# Designing a nanobody against a Knr4/Smi1-like protein

The target is a Knr4/Smi1-like domain-containing protein, and the sequence used here may represent just one domain of it.

Target sequence: MAHLALPPALAEVAALDFSSTSHGCDFEPYTKFESPEETTAWFRLYTGNDAADGSQFRIFGTTGAGDYIGFWLVQPEPEMPVTAQPVVYFGSEGELSVIARDLGDFLWMLANGSGPTEALEEPGRVTEPNEAFCAVAEKYAPGGGRATAEILAMAKKEYPGFARYVEELCR

The binder is a nanobody, a single antibody domain of 113 residues. Numbering runs sequentially along each chain and follows no antibody scheme.

Starting nanobody: DVQLVESGGGLVQPGGSLRLSCAASESIARIYLLAWYRQGPGEQRELVAVISSKERTYYADSVKGRFTISRDNAKNMVYLLMSNLRPEDTAVYYCNRHRGRPWGQGTQVTVSS

The site on the target includes a helical stretch bearing W42, L45 and Y46, a region of strand and loop from T62 to Y68, and a turn around S92. Acidic residues, among them D26, E28, E34, E38 and E93, are spread across it.

All structures and binding effects described here are computed, not measured. Each variant is built on, and compared with, the best design so far, called the baseline. Replacements are always in the nanobody.

## 1. L33W and Y58E

With L33W in CDR1 and Y58E in CDR2, predicted binding drops sharply. Both original side chains rest against the target's L45, whereas the variant cannot be placed on the target reliably. Tryptophan may be too bulky, or glutamate too polar beside a leucine, but the pair cannot tell us which.

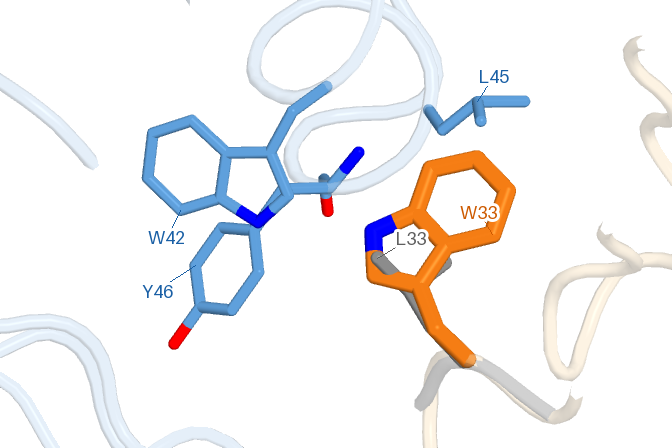
L33W near the target's W42, L45 and Y46, with the variant overlaid on the earlier design's pose, the old side chain gray, the new one orange and target residues blue. These views use one predicted model apiece and draw its polar contacts as dashes; the text follows the consensus of the predictions, so the two can differ.

## 2. H98Y

Between the baseline and the H98Y variant, the better predicted binder is the variant. In CDR3, H98 only grazes the target's W42, G66 and Y68, while tyrosine packs against W42. The larger ring probably fills space that histidine leaves open. H98Y joins the baseline.

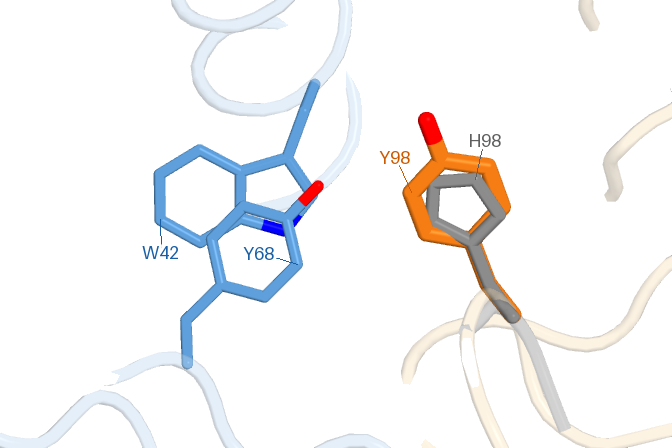
H98Y with the target's W42 and Y68.

## 3. Y32F

Y32F is predicted to be roughly neutral for binding. Either ring at this CDR1 position lies against the target's Y46, S92, E93 and G94, and the backbone hydrogen bond to S92 persists. The hydroxyl seems to contribute little. The baseline keeps Y32.

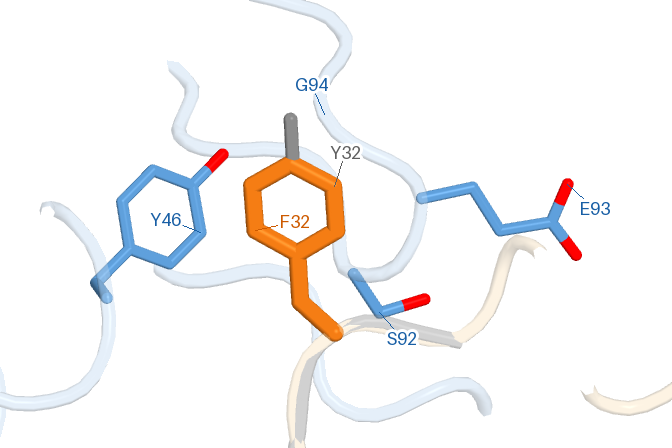
Y32F with the target's Y46, S92, E93 and G94.

## 4. R97K and R99I

Together, R97K and R99I in CDR3 likely make the nanobody a much looser binder. R97 packs against the target's A65, hydrogen-bonds to S92 and forms a salt bridge with E93. R99 pairs with the target's E34 and E38, and both packs against and hydrogen-bonds to Y68.

The variant has no convincing bound arrangement. Lysine keeps the charge but changes its reach, and isoleucine removes it, so either could contribute.

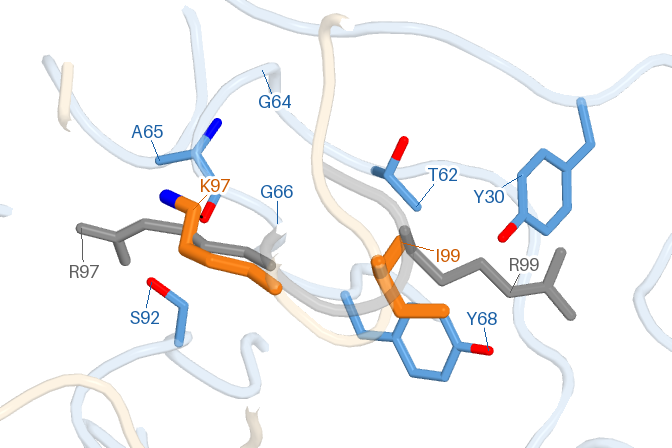
R97K and R99I with target residues including A65, Y68 and S92.

## 5. R99Y

Following R99Y alone, the nanobody is expected to bind far less tightly. The model finds no dependable way to dock it. Tyrosine cannot replace arginine's salt bridges to the target's E34 and E38, and its rigid ring may also fit poorly.

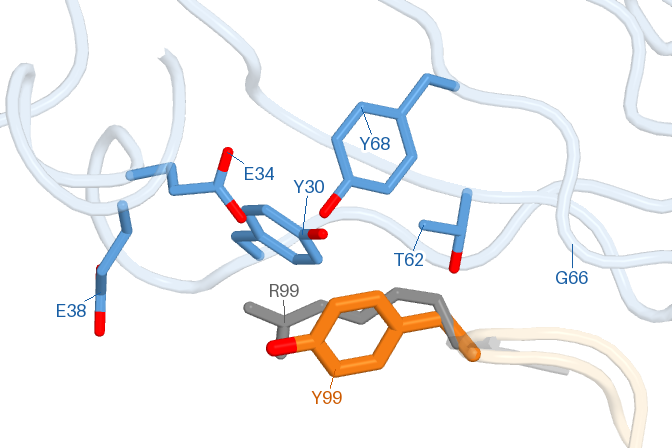
R99Y with target residues including E34, E38 and Y68.

## 6. R30Y

The modelled complex with R30Y, in CDR1, holds together less tightly than the baseline's. Tyrosine still leans on the target's E93, but arginine's salt bridge to it is gone. Covering this glutamate with a ring appears to be a poor substitute. R30 stays.

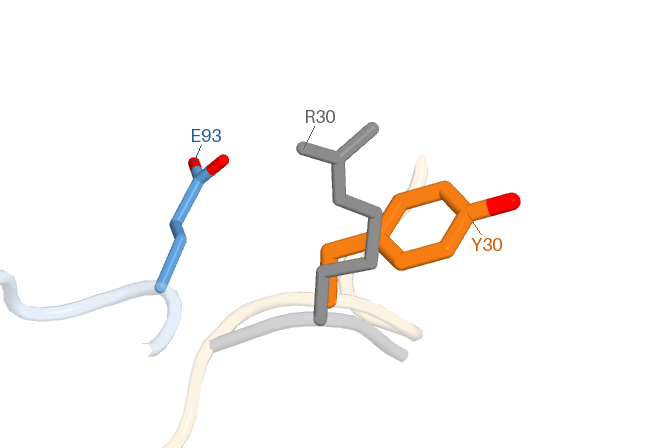
R30Y with the target's E93.

## 7. T57N and R99Y

When T57N in CDR2 accompanies R99Y, predicted binding falls steeply. T57 only brushes the target's L45, while R99 engages E34, E38 and Y68. Again no trustworthy complex emerges. R99Y does this by itself, so we learn only that T57N does not rescue it.

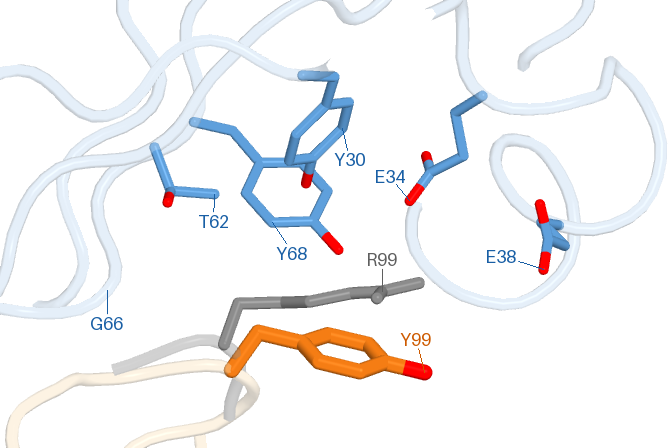
R99Y in this paired variant, with target residues including E34, E38 and Y68.

## 8. R99N

Of the baseline and the R99N variant, the model prefers the baseline. Asparagine preserves the packing and hydrogen bond with the target's Y68, but loses the salt bridges to E34 and E38. This suggests that contact with Y68 cannot make up for the missing positive charge.

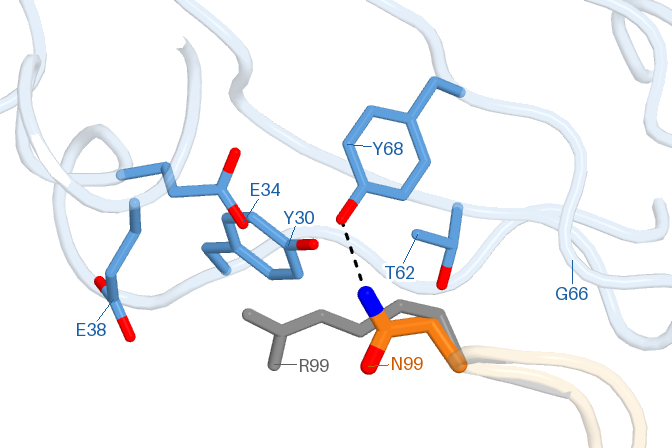
R99N with target residues including E34, E38 and Y68.

## 9. R101G

R101G in CDR3 is a large predicted loss for binding. R101 forms salt bridges with the target's D26 and E28 and lies along E28, T63 and G64. It also hydrogen-bonds to the backbone of T63, while its own backbone bonds to that of G64.

With glycine, the binding position becomes uncertain. Removing the side chain probably costs an anchor and may loosen the loop too.

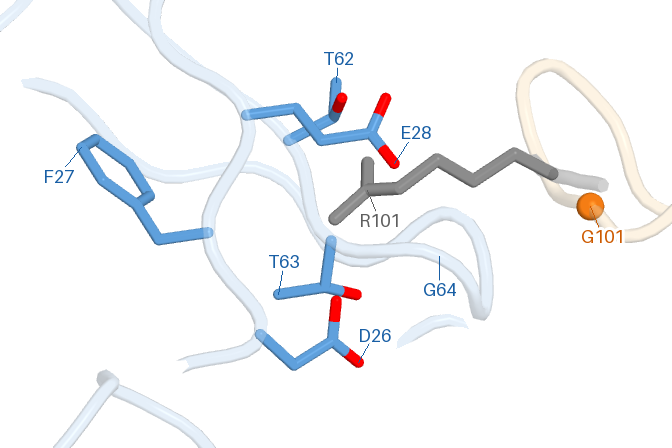
R101G with target residues including D26, E28, T63 and G64.

## 10. R99E

R99E likely leaves the nanobody much weaker at binding than the baseline. Glutamate still packs against the target's Y68, but the hydrogen bond and salt bridges disappear. A negative charge near the target's E34 and E38 presumably turns attraction into repulsion, which would explain a larger penalty than neutral asparagine incurs.

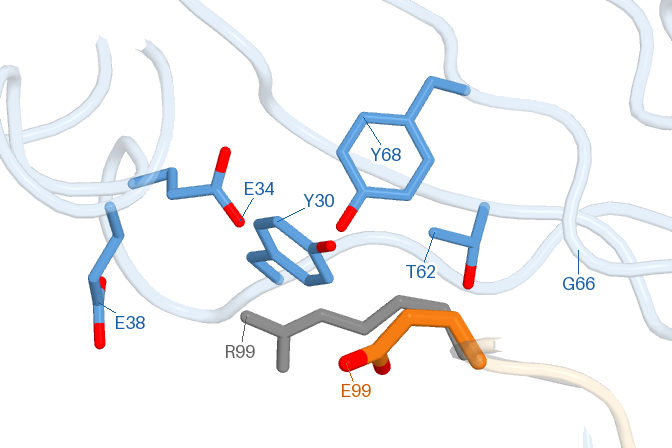
R99E with target residues including E34, E38 and Y68.

## 11. L33I

After L33I, the nanobody is predicted to hold the target far less tightly. Leucine and isoleucine both pack against the target's L45, so the contacts do not explain the drop. Isoleucine branches closer to the backbone, which might disturb the local fit. L33 remains.

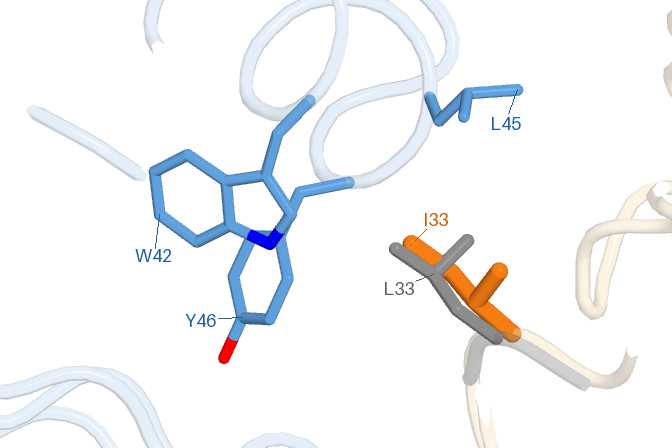
L33I with the target's W42, L45 and Y46.

## 12. R99K

The R99K variant forms a tighter predicted complex than the baseline. Lysine retains the salt bridges to the target's E34 and E38 and the packing against Y68, giving up the hydrogen bond to Y68.

Alongside the other replacements here, this points to positive charge as the main requirement. The contacts leave lysine's advantage over arginine unexplained, though its slimmer tip may fit more easily. R99K is carried forward with H98Y.

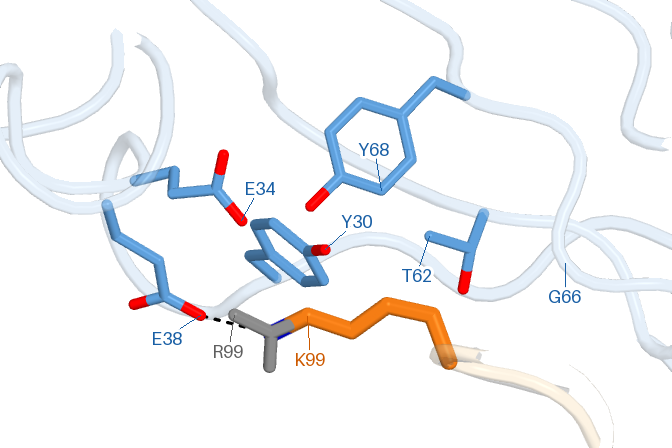
R99K with target residues including E34, E38 and Y68.

## 13. R101N

With R101N, computed binding goes down. Asparagine hydrogen-bonds to the target's E28 and keeps the packing and backbone bond with G64. It loses the salt bridges to D26 and E28 and the contacts with T63. Holding on to part of the network may be why it costs less than glycine. R101 stays.

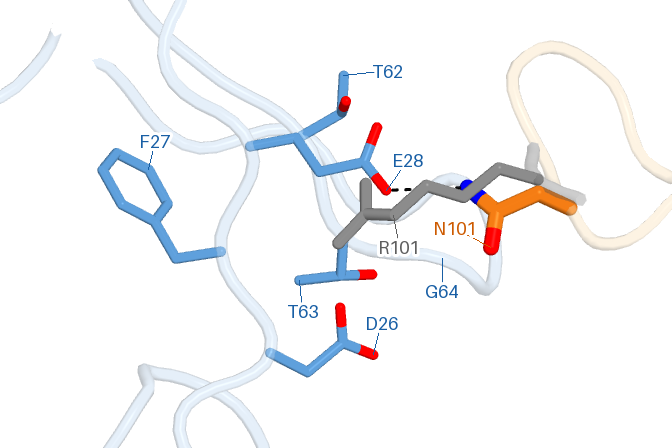
R101N with target residues including D26, E28, T63 and G64.

## 14. Y32I and R56L

Set against the baseline, the variant with Y32I and R56L is the better predicted binder. I32 keeps the packing against the target's Y46, S92 and E93 and the backbone bond to S92, but no longer reaches G94. In CDR2, L56 still rests on the target's G48, without arginine's hydrogen bond to that backbone or its salt bridge to D50. Nearby, the nanobody's K54 gains packing against the target's R171.

Smaller nonpolar side chains may let the loops settle better, but neither replacement is tested alone, so the credit belongs to the pair. Both enter the baseline.

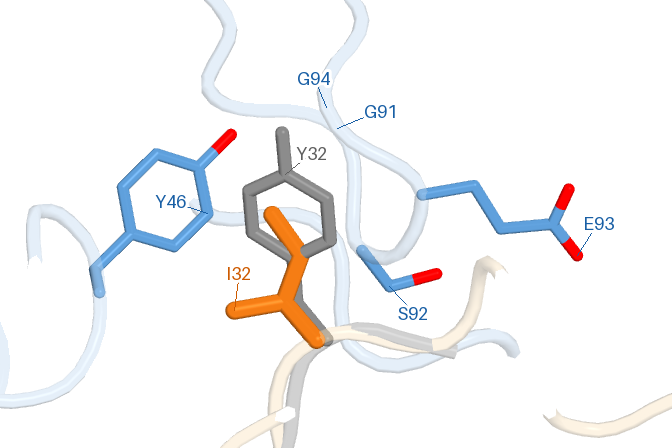
Y32I with the target's Y46, G91, S92, E93 and G94.

## 15. L56I and Y58F

The combination of L56I and Y58F makes little predicted difference to binding. Isoleucine sits against the target's G48 as leucine does. F58 packs against the target's L45, which Y58 only skims in the current baseline, yet this closer contact brings no clear net benefit. Neither replacement is kept.

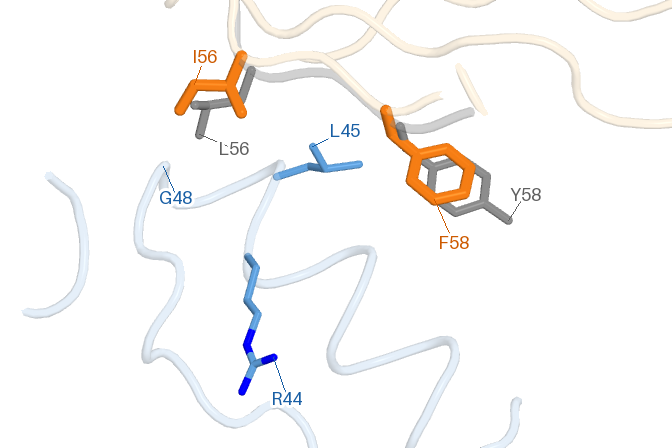
L56I and Y58F with the target's R44, L45 and G48.

## 16. R30K and I31V

R30K with I31V likely makes the binder neither appreciably tighter nor looser. K30 packs against the target's E93 without arginine's salt bridge, and V31, like I31, makes only glancing contact with S92 and E93.

Since R30Y also loses that bridge and fares worse, retained positive charge or flexibility may matter more than the bridge itself, although I31V clouds the comparison. The baseline is unchanged.

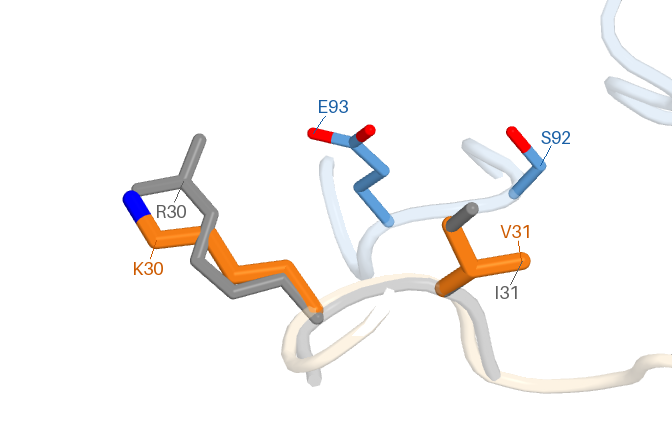
R30K and I31V with the target's S92 and E93.

## 17. G100H

Following G100H in CDR3, the nanobody is expected to bind much less tightly. G100 lies lightly against the target's G64, A65 and G66. Histidine packs against A65, while the nanobody's R97 loses its own contact with A65 and I32 picks up the target's G94. The added bulk may displace neighbors, or the loop may need a backbone shape that favors glycine. G100 is retained.

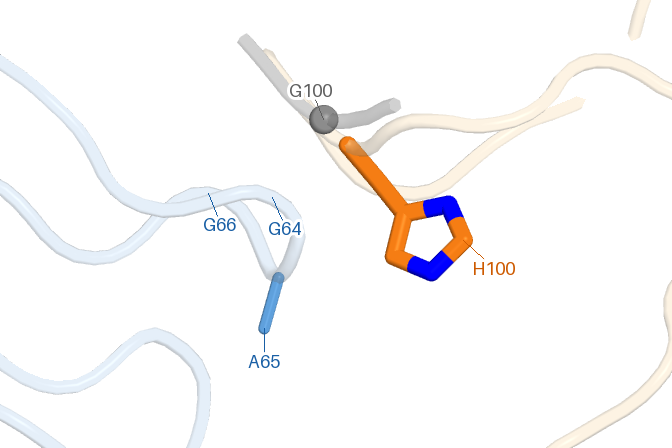
G100H with the target's G64, A65 and G66.

## The best design

The best design is variant 14, carrying Y32I, R56L, H98Y and R99K. It is predicted to bind far better than the starting nanobody, with a confidently modelled interface.

Final nanobody: DVQLVESGGGLVQPGGSLRLSCAASESIARIILLAWYRQGPGEQRELVAVISSKELTYYADSVKGRFTISRDNAKNMVYLLMSNLRPEDTAVYYCNRYKGRPWGQGTQVTVSS

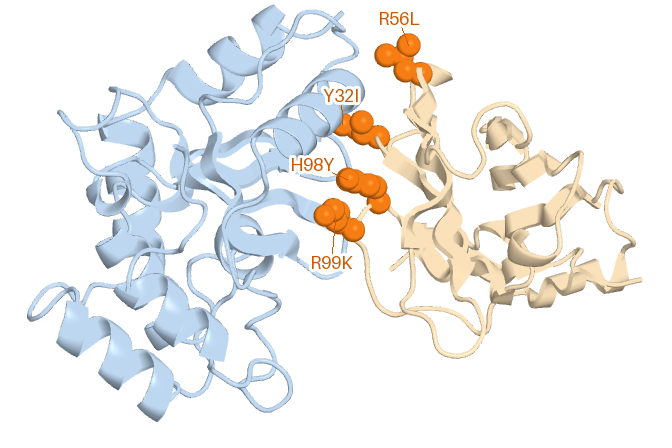
The final complex, with the target pale blue, the nanobody pale orange and side chains that differ from the start shown as orange spheres.

## What this target wants

The predictions favor a positively charged CDR3 facing the target's acidic residues. Lysine does best of those tried at nanobody position 99, opposite E34 and E38, and arginine at 101, opposite D26 and E28. R97 engages the target's S92 and E93, though its contribution is never isolated. Position 30, also beside E93, appears to suit a flexible, basic side chain.

Around these charges, the models favor well-fitted packing: tyrosine at nanobody position 98 against the target's W42 and Y68, and leucine at 33, together with V50, against L45. Isoleucine at 32 and leucine at 56 are favored as a pair, facing the target's Y46 and G48 respectively.

The changes to avoid, by these predictions, are neutral or acidic residues at 99, short neutral ones at 101, tyrosine at 30 and histidine in place of G100. Even the seemingly mild switch to isoleucine at 33 carries a heavy computed cost.